# A nanobody interface on a DUF3224 domain, substitution by substitution

The target, a DUF3224 domain-containing protein from Actinomycetes: MNETHRATGSIESKSWEQSDFAGGDGPALAVAKGSDLYRGGIEGEAEWQGLTCTAADGSGSFDSLQRTRCTLGGRTGSFVLRMTGTFEATGDSRADWSVVPGSGTGELAGLAGSGGYESTAGTHTYTLTYHFE

The starting nanobody: QVQLVESGGGLVQAGGSLRLSCAASGRTVSDYTMGWFRQAPGKERDIVAAIRPRSDATYYADSVKGRFTISRDNAKNTVYLQMNSLKPEDTAVYYCNAFPGLFISTGASASWGQGTQVTVSS

Modelled complex:
Amino acid sequence: MNETHRATGSIESKSWEQSDFAGGDGPALAVAKGSDLYRGGIEGEAEWQGLTCTAADGSGSFDSLQRTRCTLGGRTGSFVLRMTGTFEATGDSRADWSVVPGSGTGELAGLAGSGGYESTAGTHTYTLTYHFE
Amino acid sequence: QVQLVESGGGLVQAGGSLRLSCAASGRTVSDYTMGWFRQAPGKERDIVAAIRPRSDATYYADSVKGRFTISRDNAKNTVYLQMNSLKPEDTAVYYCNAFPGLFISTGASASWGQGTQVTVSS
């Protein structure tokens, strides 16, 4: 019987890089990448890379992959999240994510789950609901 | 819209330091991706450094990493560029930039200052 667990906590963004592409009329497109620190139910570091689409008013969307190297619920390893999100002109953002099947390593082998994050008003918090297959 | 005024430029010897300031009014700097761009004679305007709204996440061009530091003082509504170990190649007009959202942009929604000249003599 597979028990479902829930991890919550905060994210600290450290740095990013971006390369704009396919310039022209309409929203701006970029390849972006960066690194974040995770605290709470996930304790570790993450590296992500994705594609961004930014409207003239500064709002936009992104799709990305992230590898997180961490301890999750007392288990040490790594896993990959696939995420899709949006951001507002204010910089507020949110994402939905799911664990890429088969991506768990070490003690995280068999990890499956979904969740997301929200970033508003100086907070950047996440939830991951997960189990092991 | 936010209004931006740069200051702190000047003539400096190679190896020296300068600190640029970008004072904002009308809106709060923490609501923008704030950046510094520079334009050397005959060149396009290039990104130098940026700092995200609401966080300390930063971006630096490879040519300035380890030498330049961007920072934000919300109480003074001001963004700074500390430039150390200056080289003649850093000679340019430096522009402060504010863009809503999370990413560096030169689009129509961006606000620009008037620019401040930095000249690094060899």

The site spanned a set of target strands, including S13 to Q18, T52 and F87, and the loops around target D57 and T90. The binder met it mainly through CDR2 and CDR3. All structures and binding effects here were computed, not measured. Numbering is sequential along each chain and follows no antibody scheme.

## The CDR loops around target W16

The first variant was D31->A/P100->R. In CDR1, D31 grazed target A89 and T90, while P100 in CDR3 rested against target D57. In this variant, the predicted interaction was greatly weakened relative to the starting design. No reliable pose emerged. Losing proline's rigidity may have unsettled CDR3, but neither substitution was tested alone.

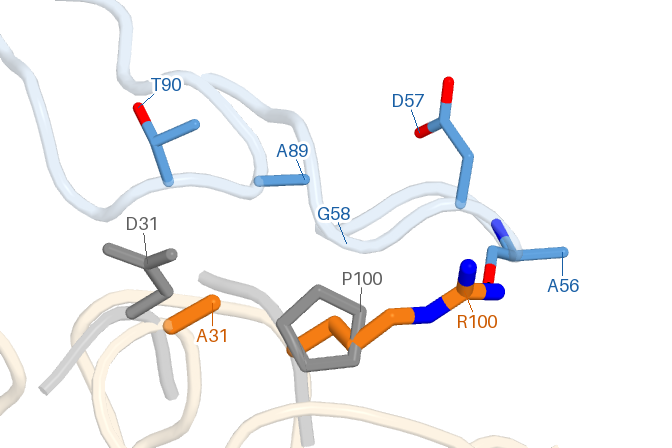
D31->A/P100->R near target D57, A89 and T90, with old side chains in gray, new ones in orange and target residues in blue. These views use one predicted model apiece and draw its polar contacts as dashes; the text counts only contacts that most of the models share.

R52->L replaced a CDR2 arginine that lay against target W16. By the model's reckoning, this was a far weaker binder than the running best, and its placement was uncertain. Arginine's flat, charged end can stack on a tryptophan ring, an interaction that leucine's hydrophobicity probably could not replace.

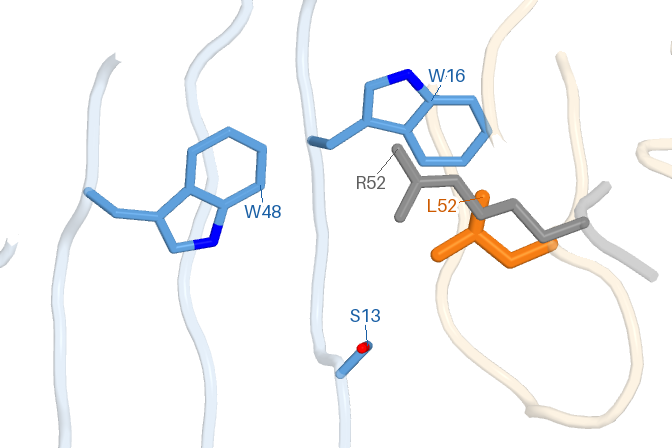
R52->L beside target S13, W16 and W48.

Next came T33->S/L102->F/I104->L. T33 in CDR1 brushed target W16. In CDR3, L102 sat against target F87 and G91, and I104 against target W16 and Q18, with a backbone hydrogen bond to the latter. The predicted outcome was a large loss of affinity, with no dependable pose. All three substitutions were chemically conservative, which suggests that shape mattered somewhere among them.

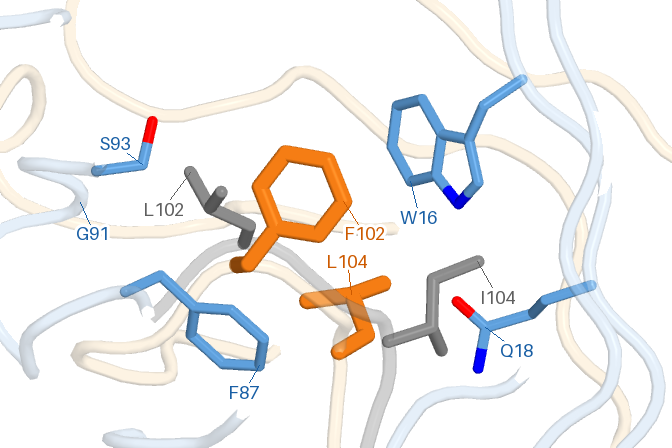
L102->F/I104->L overlaid on the earlier pose, with target W16, Q18, F87 and G91.

R52->Y put an aromatic ring where the arginine had met target W16. The modelled interaction was much weakened, and the binder could not be placed with confidence. A ring alone apparently did not make up for arginine's charge or reach.

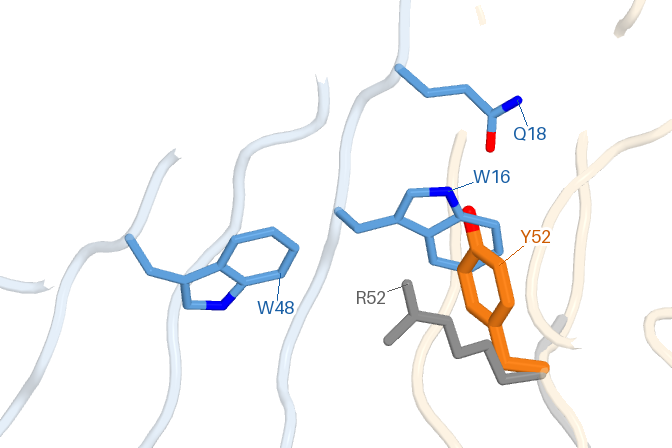
R52->Y overlaid on the earlier pose, with target W16, Q18 and W48.

T33->S/A57->S/P100->L touched every CDR: T33 lay lightly on target W16, A57 against target S13, and P100 against target D57. The model rated this variant a far weaker binder than the running best. It gave no trustworthy complex, so contacts could not show which substitution was responsible.

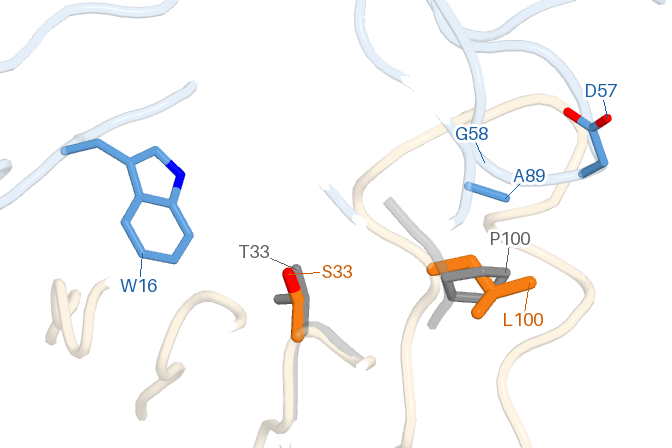
T33->S/P100->L overlaid on the earlier pose, with target W16, D57, G58 and A89.

A50->Q/A57->G/T58->S stayed within CDR2, where A50 touched target W16, A57 touched target S13, and T58 paired backbone to backbone with target W16. The prediction was a steep drop in affinity, without a settled pose. Glutamine may have crowded the tryptophan, or glycine loosened the backbone.

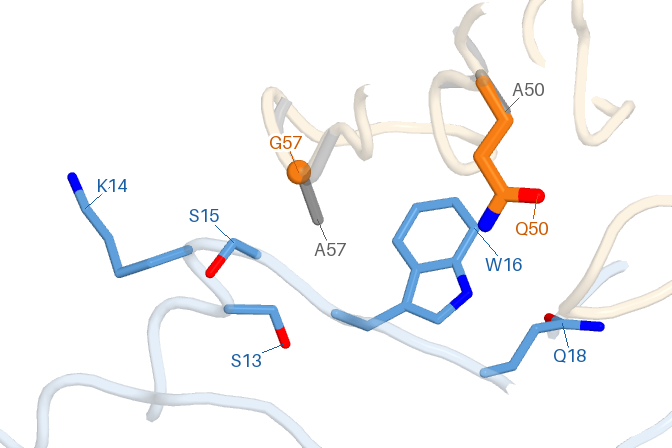
A50->Q/A57->G overlaid on the earlier pose, along target S13 to W16.

## CDR2 beside target T90 and S13

P53->A/R54->Q changed a proline that skimmed target T90 and G91, and an arginine that hydrogen-bonded to the backbone of target T90 and formed a salt bridge with target D92. In this variant, the predicted interaction was strengthened, and it became the running best. Binder A53 kept the light contacts. Binder Q54 gave up the salt bridge but hydrogen-bonded to the backbones of target T90, A121 and G122, and lay against target G91 and A121. An amide suits exposed backbone, though removing the proline may also have let the loop adjust.

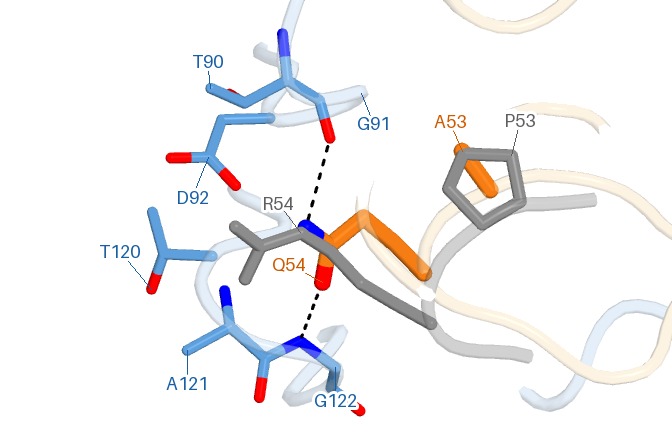
P53->A/R54->Q near target T90, G91, D92, A121 and G122.

On that background, R52->Y/A57->I replaced an arginine that now hydrogen-bonded to target S13 as well as touching target W16, and an alanine resting on the same serine. By the model's estimate, this variant bound far more weakly than the running best. No credible pose was found, echoing R52->Y alone.

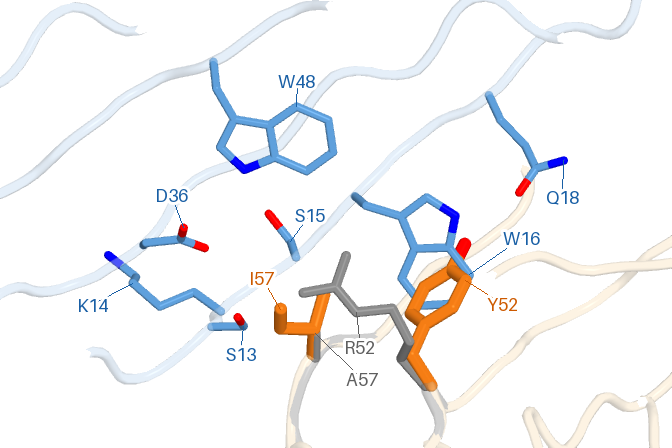
R52->Y/A57->I overlaid on the earlier pose, with target S13 to W16 and W48.

A57->I was then made by itself, enlarging the side chain next to target S13. The predicted outcome was a large loss of affinity, with the pose unresolved. Isoleucine branches right beside the backbone, where there may have been little room against the target strand.

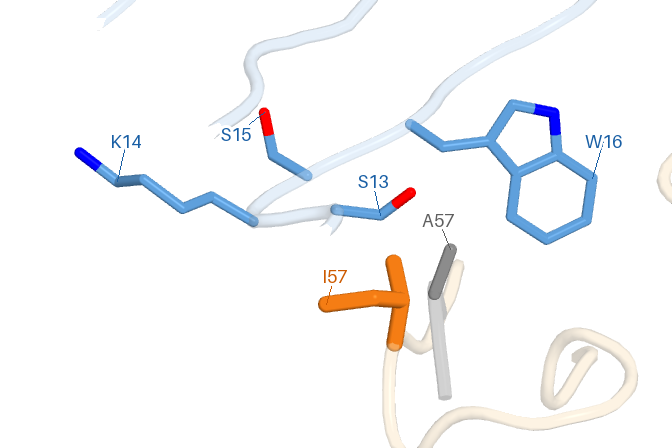
A57->I beside target S13, K14, S15 and W16.

A57->W put the largest side chain at that same contact with target S13. The computed interaction was sharply weakened, and no convincing complex formed. The rigid indole was probably too bulky to lie along the strand.

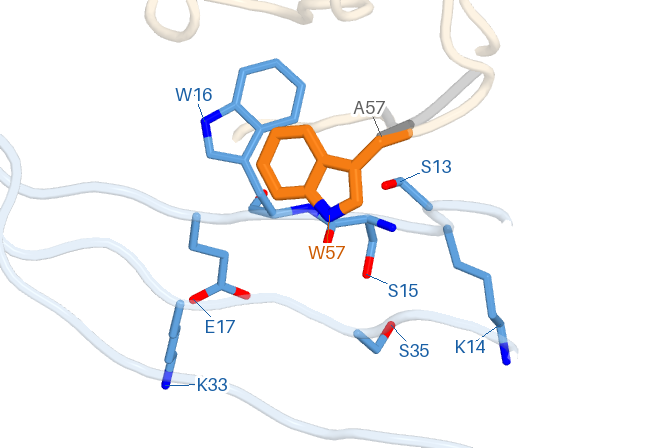
A57->W overlaid on the earlier pose, with target S13 to E17, K33 and S35.

## CDR3 and CDR2 along target W16 to Q18

I104->F changed the CDR3 residue that lay on target W16 and Q18 and hydrogen-bonded through its backbone to that glutamine. The model judged this a stronger binder than the running best, and it was carried forward. Binder F104 kept those contacts, and binder A57 now reached target W16. Binder Q54 lost its contact with target G91, as did binder P100 with target D57 and G58. A flat ring plausibly covered the tryptophan and glutamine better than a branched chain had.

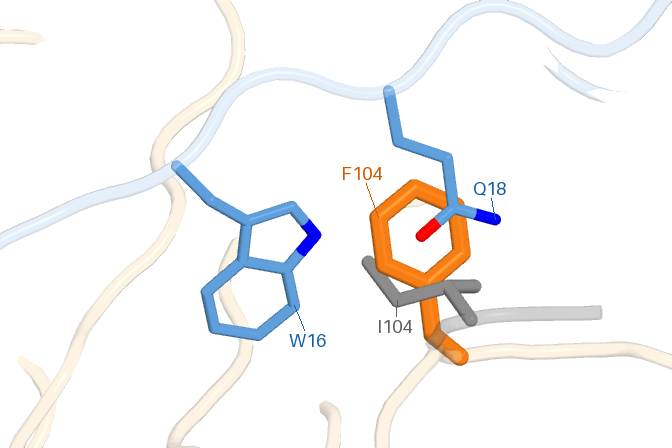
I104->F against target W16 and Q18.

In A57->K/F103->Y, the alanine had touched target S13 and W16, while the CDR3 phenylalanine had nestled among target W16, Q18, A32, T52 and F87. Predicted affinity fell heavily, leaving no reliable pose. A hydroxyl may have been hard to bury in that spot, but the lysine could equally have been responsible.

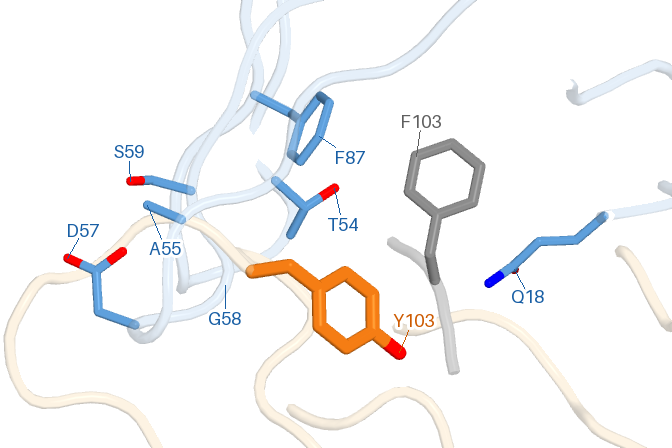
F103->Y overlaid on the earlier pose, with target Q18, T54 and F87.

R52->N/G101->N/F103->K replaced that same phenylalanine, the arginine on target W16, and a CDR3 glycine whose backbone hydrogen-bonded to that of target A89. The modelled interaction was greatly weakened, and the binder's position was uncertain. Burying a charge, shortening the arginine and restricting the glycine's backbone were all plausible costs.

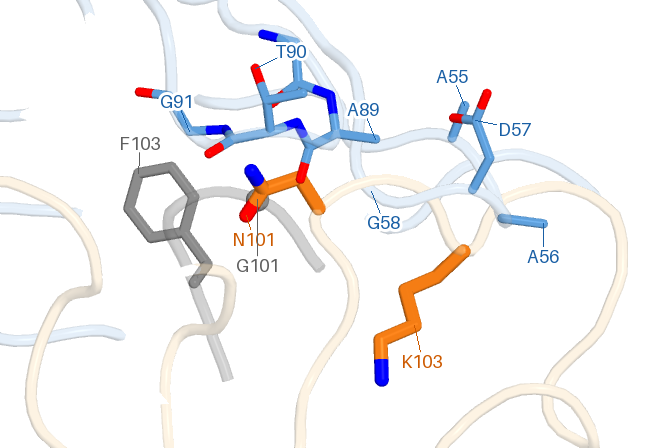
G101->N/F103->K overlaid on the earlier pose, with target A55 to G58 and E88 to G91.

R52->I/Y59->H altered two CDR2 residues on target W16, of which Y59 also touched target E17. By the model's reckoning, this was a much weaker binder than the running best. Both new residues still met the tryptophan, but the pose shifted and binder H59 missed target E17. Binder T33 also left target W16, and binder Q54 lost its packing on target A121 and its hydrogen bond to target G122. The larger originals may have helped to orient the binder.

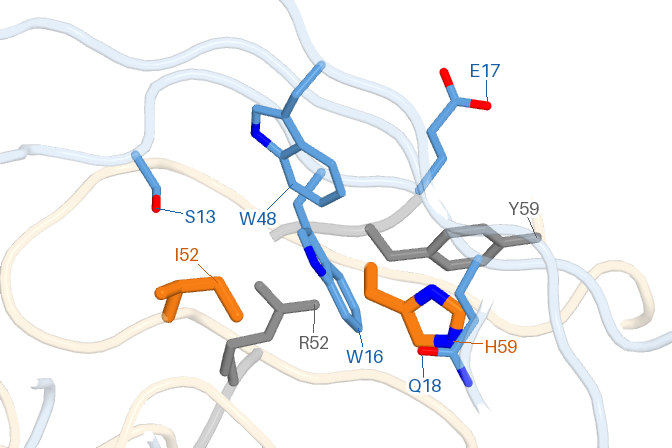
R52->I/Y59->H near target S13, W16, E17 and Q18.

## The target's S13 to W16 strand and the interface rim

Q54->R/A57->L/T106->D followed. Binder Q54 had touched target A121 and hydrogen-bonded to the backbone of target G122, binder A57 had met target S13 and W16, and T106 in CDR3 had no consistent partner. The predicted outcome was a gain of affinity, making this the running best.

The restored arginine hydrogen-bonded to the backbone of target T90, the leucine stretched along target S13, K14, S15 and W16, and the aspartate sat near the like charge of target D20. Binder F99 gained contact with target T54 and A56, and binder S109 with the latter. Binder T58 lost its backbone bonds to target K14 and W16, and binder P100 its contact with target A89. Leucine branches farther out than isoleucine and is smaller than tryptophan, so it may have fitted where they did not, though its effect was not isolated.

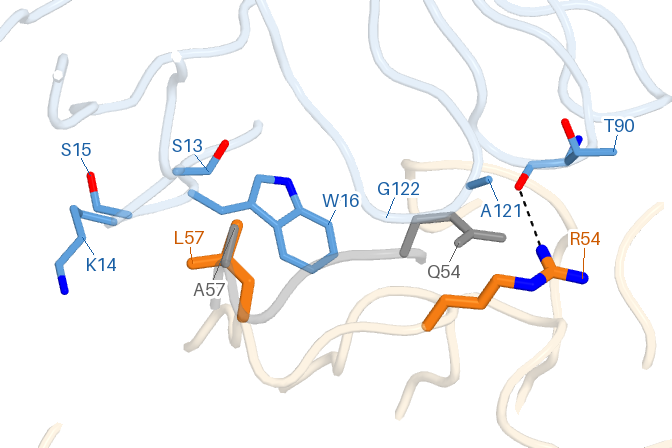
Q54->R/A57->L with target S13 to W16, T90, A121 and G122.

R52->A/L57->A/F104->W changed three neighbours of target W16, with the leucine also covering target S13 to S15 and the phenylalanine target Q18. The predicted interaction was severely weakened. All three still touched the tryptophan, binder W104 added a hydrogen bond to target Q18, and binder R54 regained its salt bridge with target D92. However, binder A57 no longer reached target K14 or S15, and binder G101 lost its bond to target A89. The added polar contacts seemingly could not repay these losses.

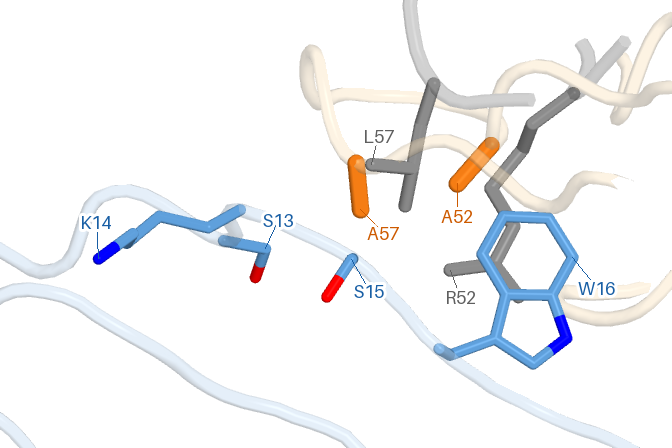
R52->A/L57->A beside target S13, K14, S15 and W16.

L57->G/F99->A/P100->E removed the leucine along target S13 to W16, a CDR3 ring on target T54, A56 and G58, and a proline skimming target D57, G58 and A89. The model made this a far weaker binder than the running best. The glycine and glutamate only grazed the target, and the alanine had no lasting contact. Lost nonpolar packing was the likely cause, despite new contacts from binder R54 to target G91, D92 and A121.

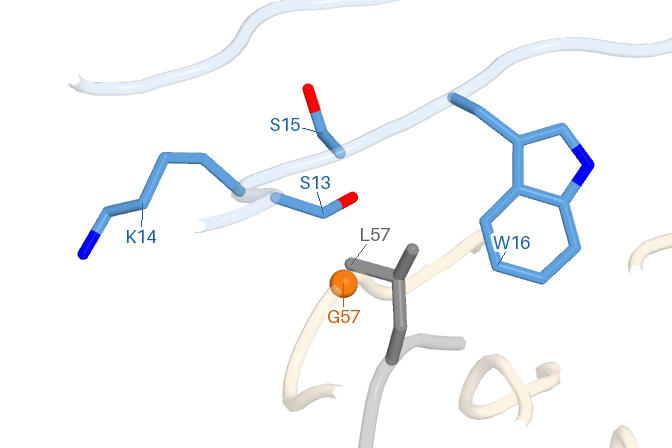
L57->G beside target S13, K14, S15 and W16.

R52->Q/G101->Q/F103->H replaced the arginine on target W16, the glycine bonded to target A89, and the ring against target Q18, T52 and F87. The prediction was a large loss of affinity. With no dependable pose the cause remained open, though histidine may have been too polar for the phenylalanine's place.

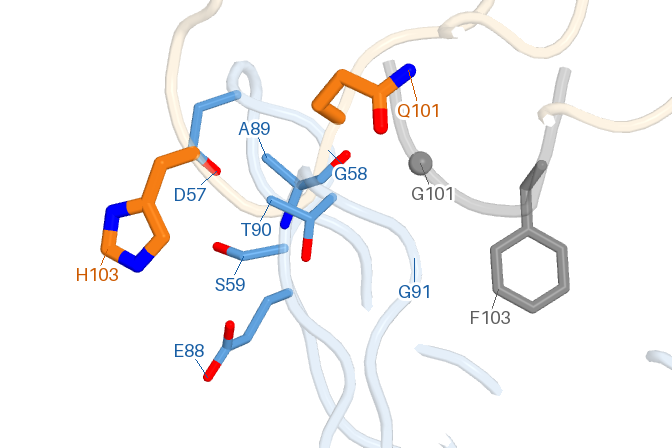
G101->Q/F103->H overlaid on the earlier pose, with target D57 to S59 and E88 to G91.

## The interface as a whole

The overall best design carried P53->A/A57->L/I104->F/T106->D, with binder position 54 back at arginine. It was predicted to bind far better than the start, through a confidently modelled interface.

Its sequence: QVQLVESGGGLVQAGGSLRLSCAASGRTVSDYTMGWFRQAPGKERDIVAAIRARSDLTYYADSVKGRFTISRDNAKNTVYLQMNSLKPEDTAVYYCNAFPGLFFSDGASASWGQGTQVTVSS

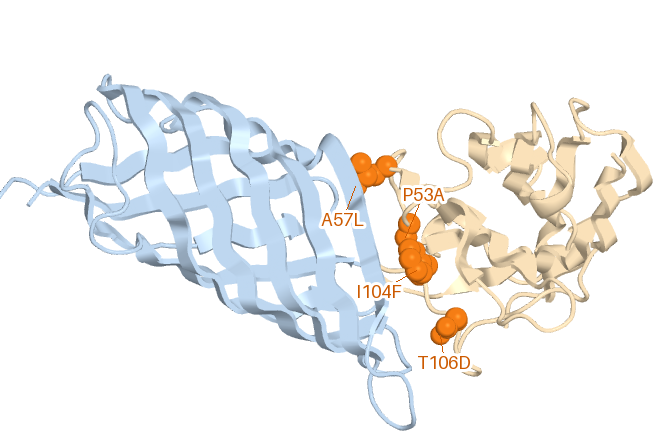
The whole final complex, with the target in pale blue, the binder in pale orange and side chains that differ from the start as orange spheres.

The predictions favored a binder that surrounds target W16, here with T33, A50, R52, L57, Y59 and F104. They preferred phenylalanine at binder position 104, the only gain traced to a single substitution, and arginine at 52, where every variant with a replacement fared far worse. Leucine suited binder position 57 in combination, whereas isoleucine and tryptophan were costly alone. At binder position 54, both arginine and glutamine supplied hydrogen bonds to the target backbone.

In CDR3, the favored design kept nonpolar F99 near target T54, L102 and F103 on target F87, and G101 paired with the backbone of target A89. Binder K65 added a salt bridge to target E17, while nothing showed that binder D106 itself helped. On the evidence of combined substitutions only, the predictions also argued against polar or charged residues at binder position 103, replacing P100 or G101, and trimming the side chains at 57 and 99.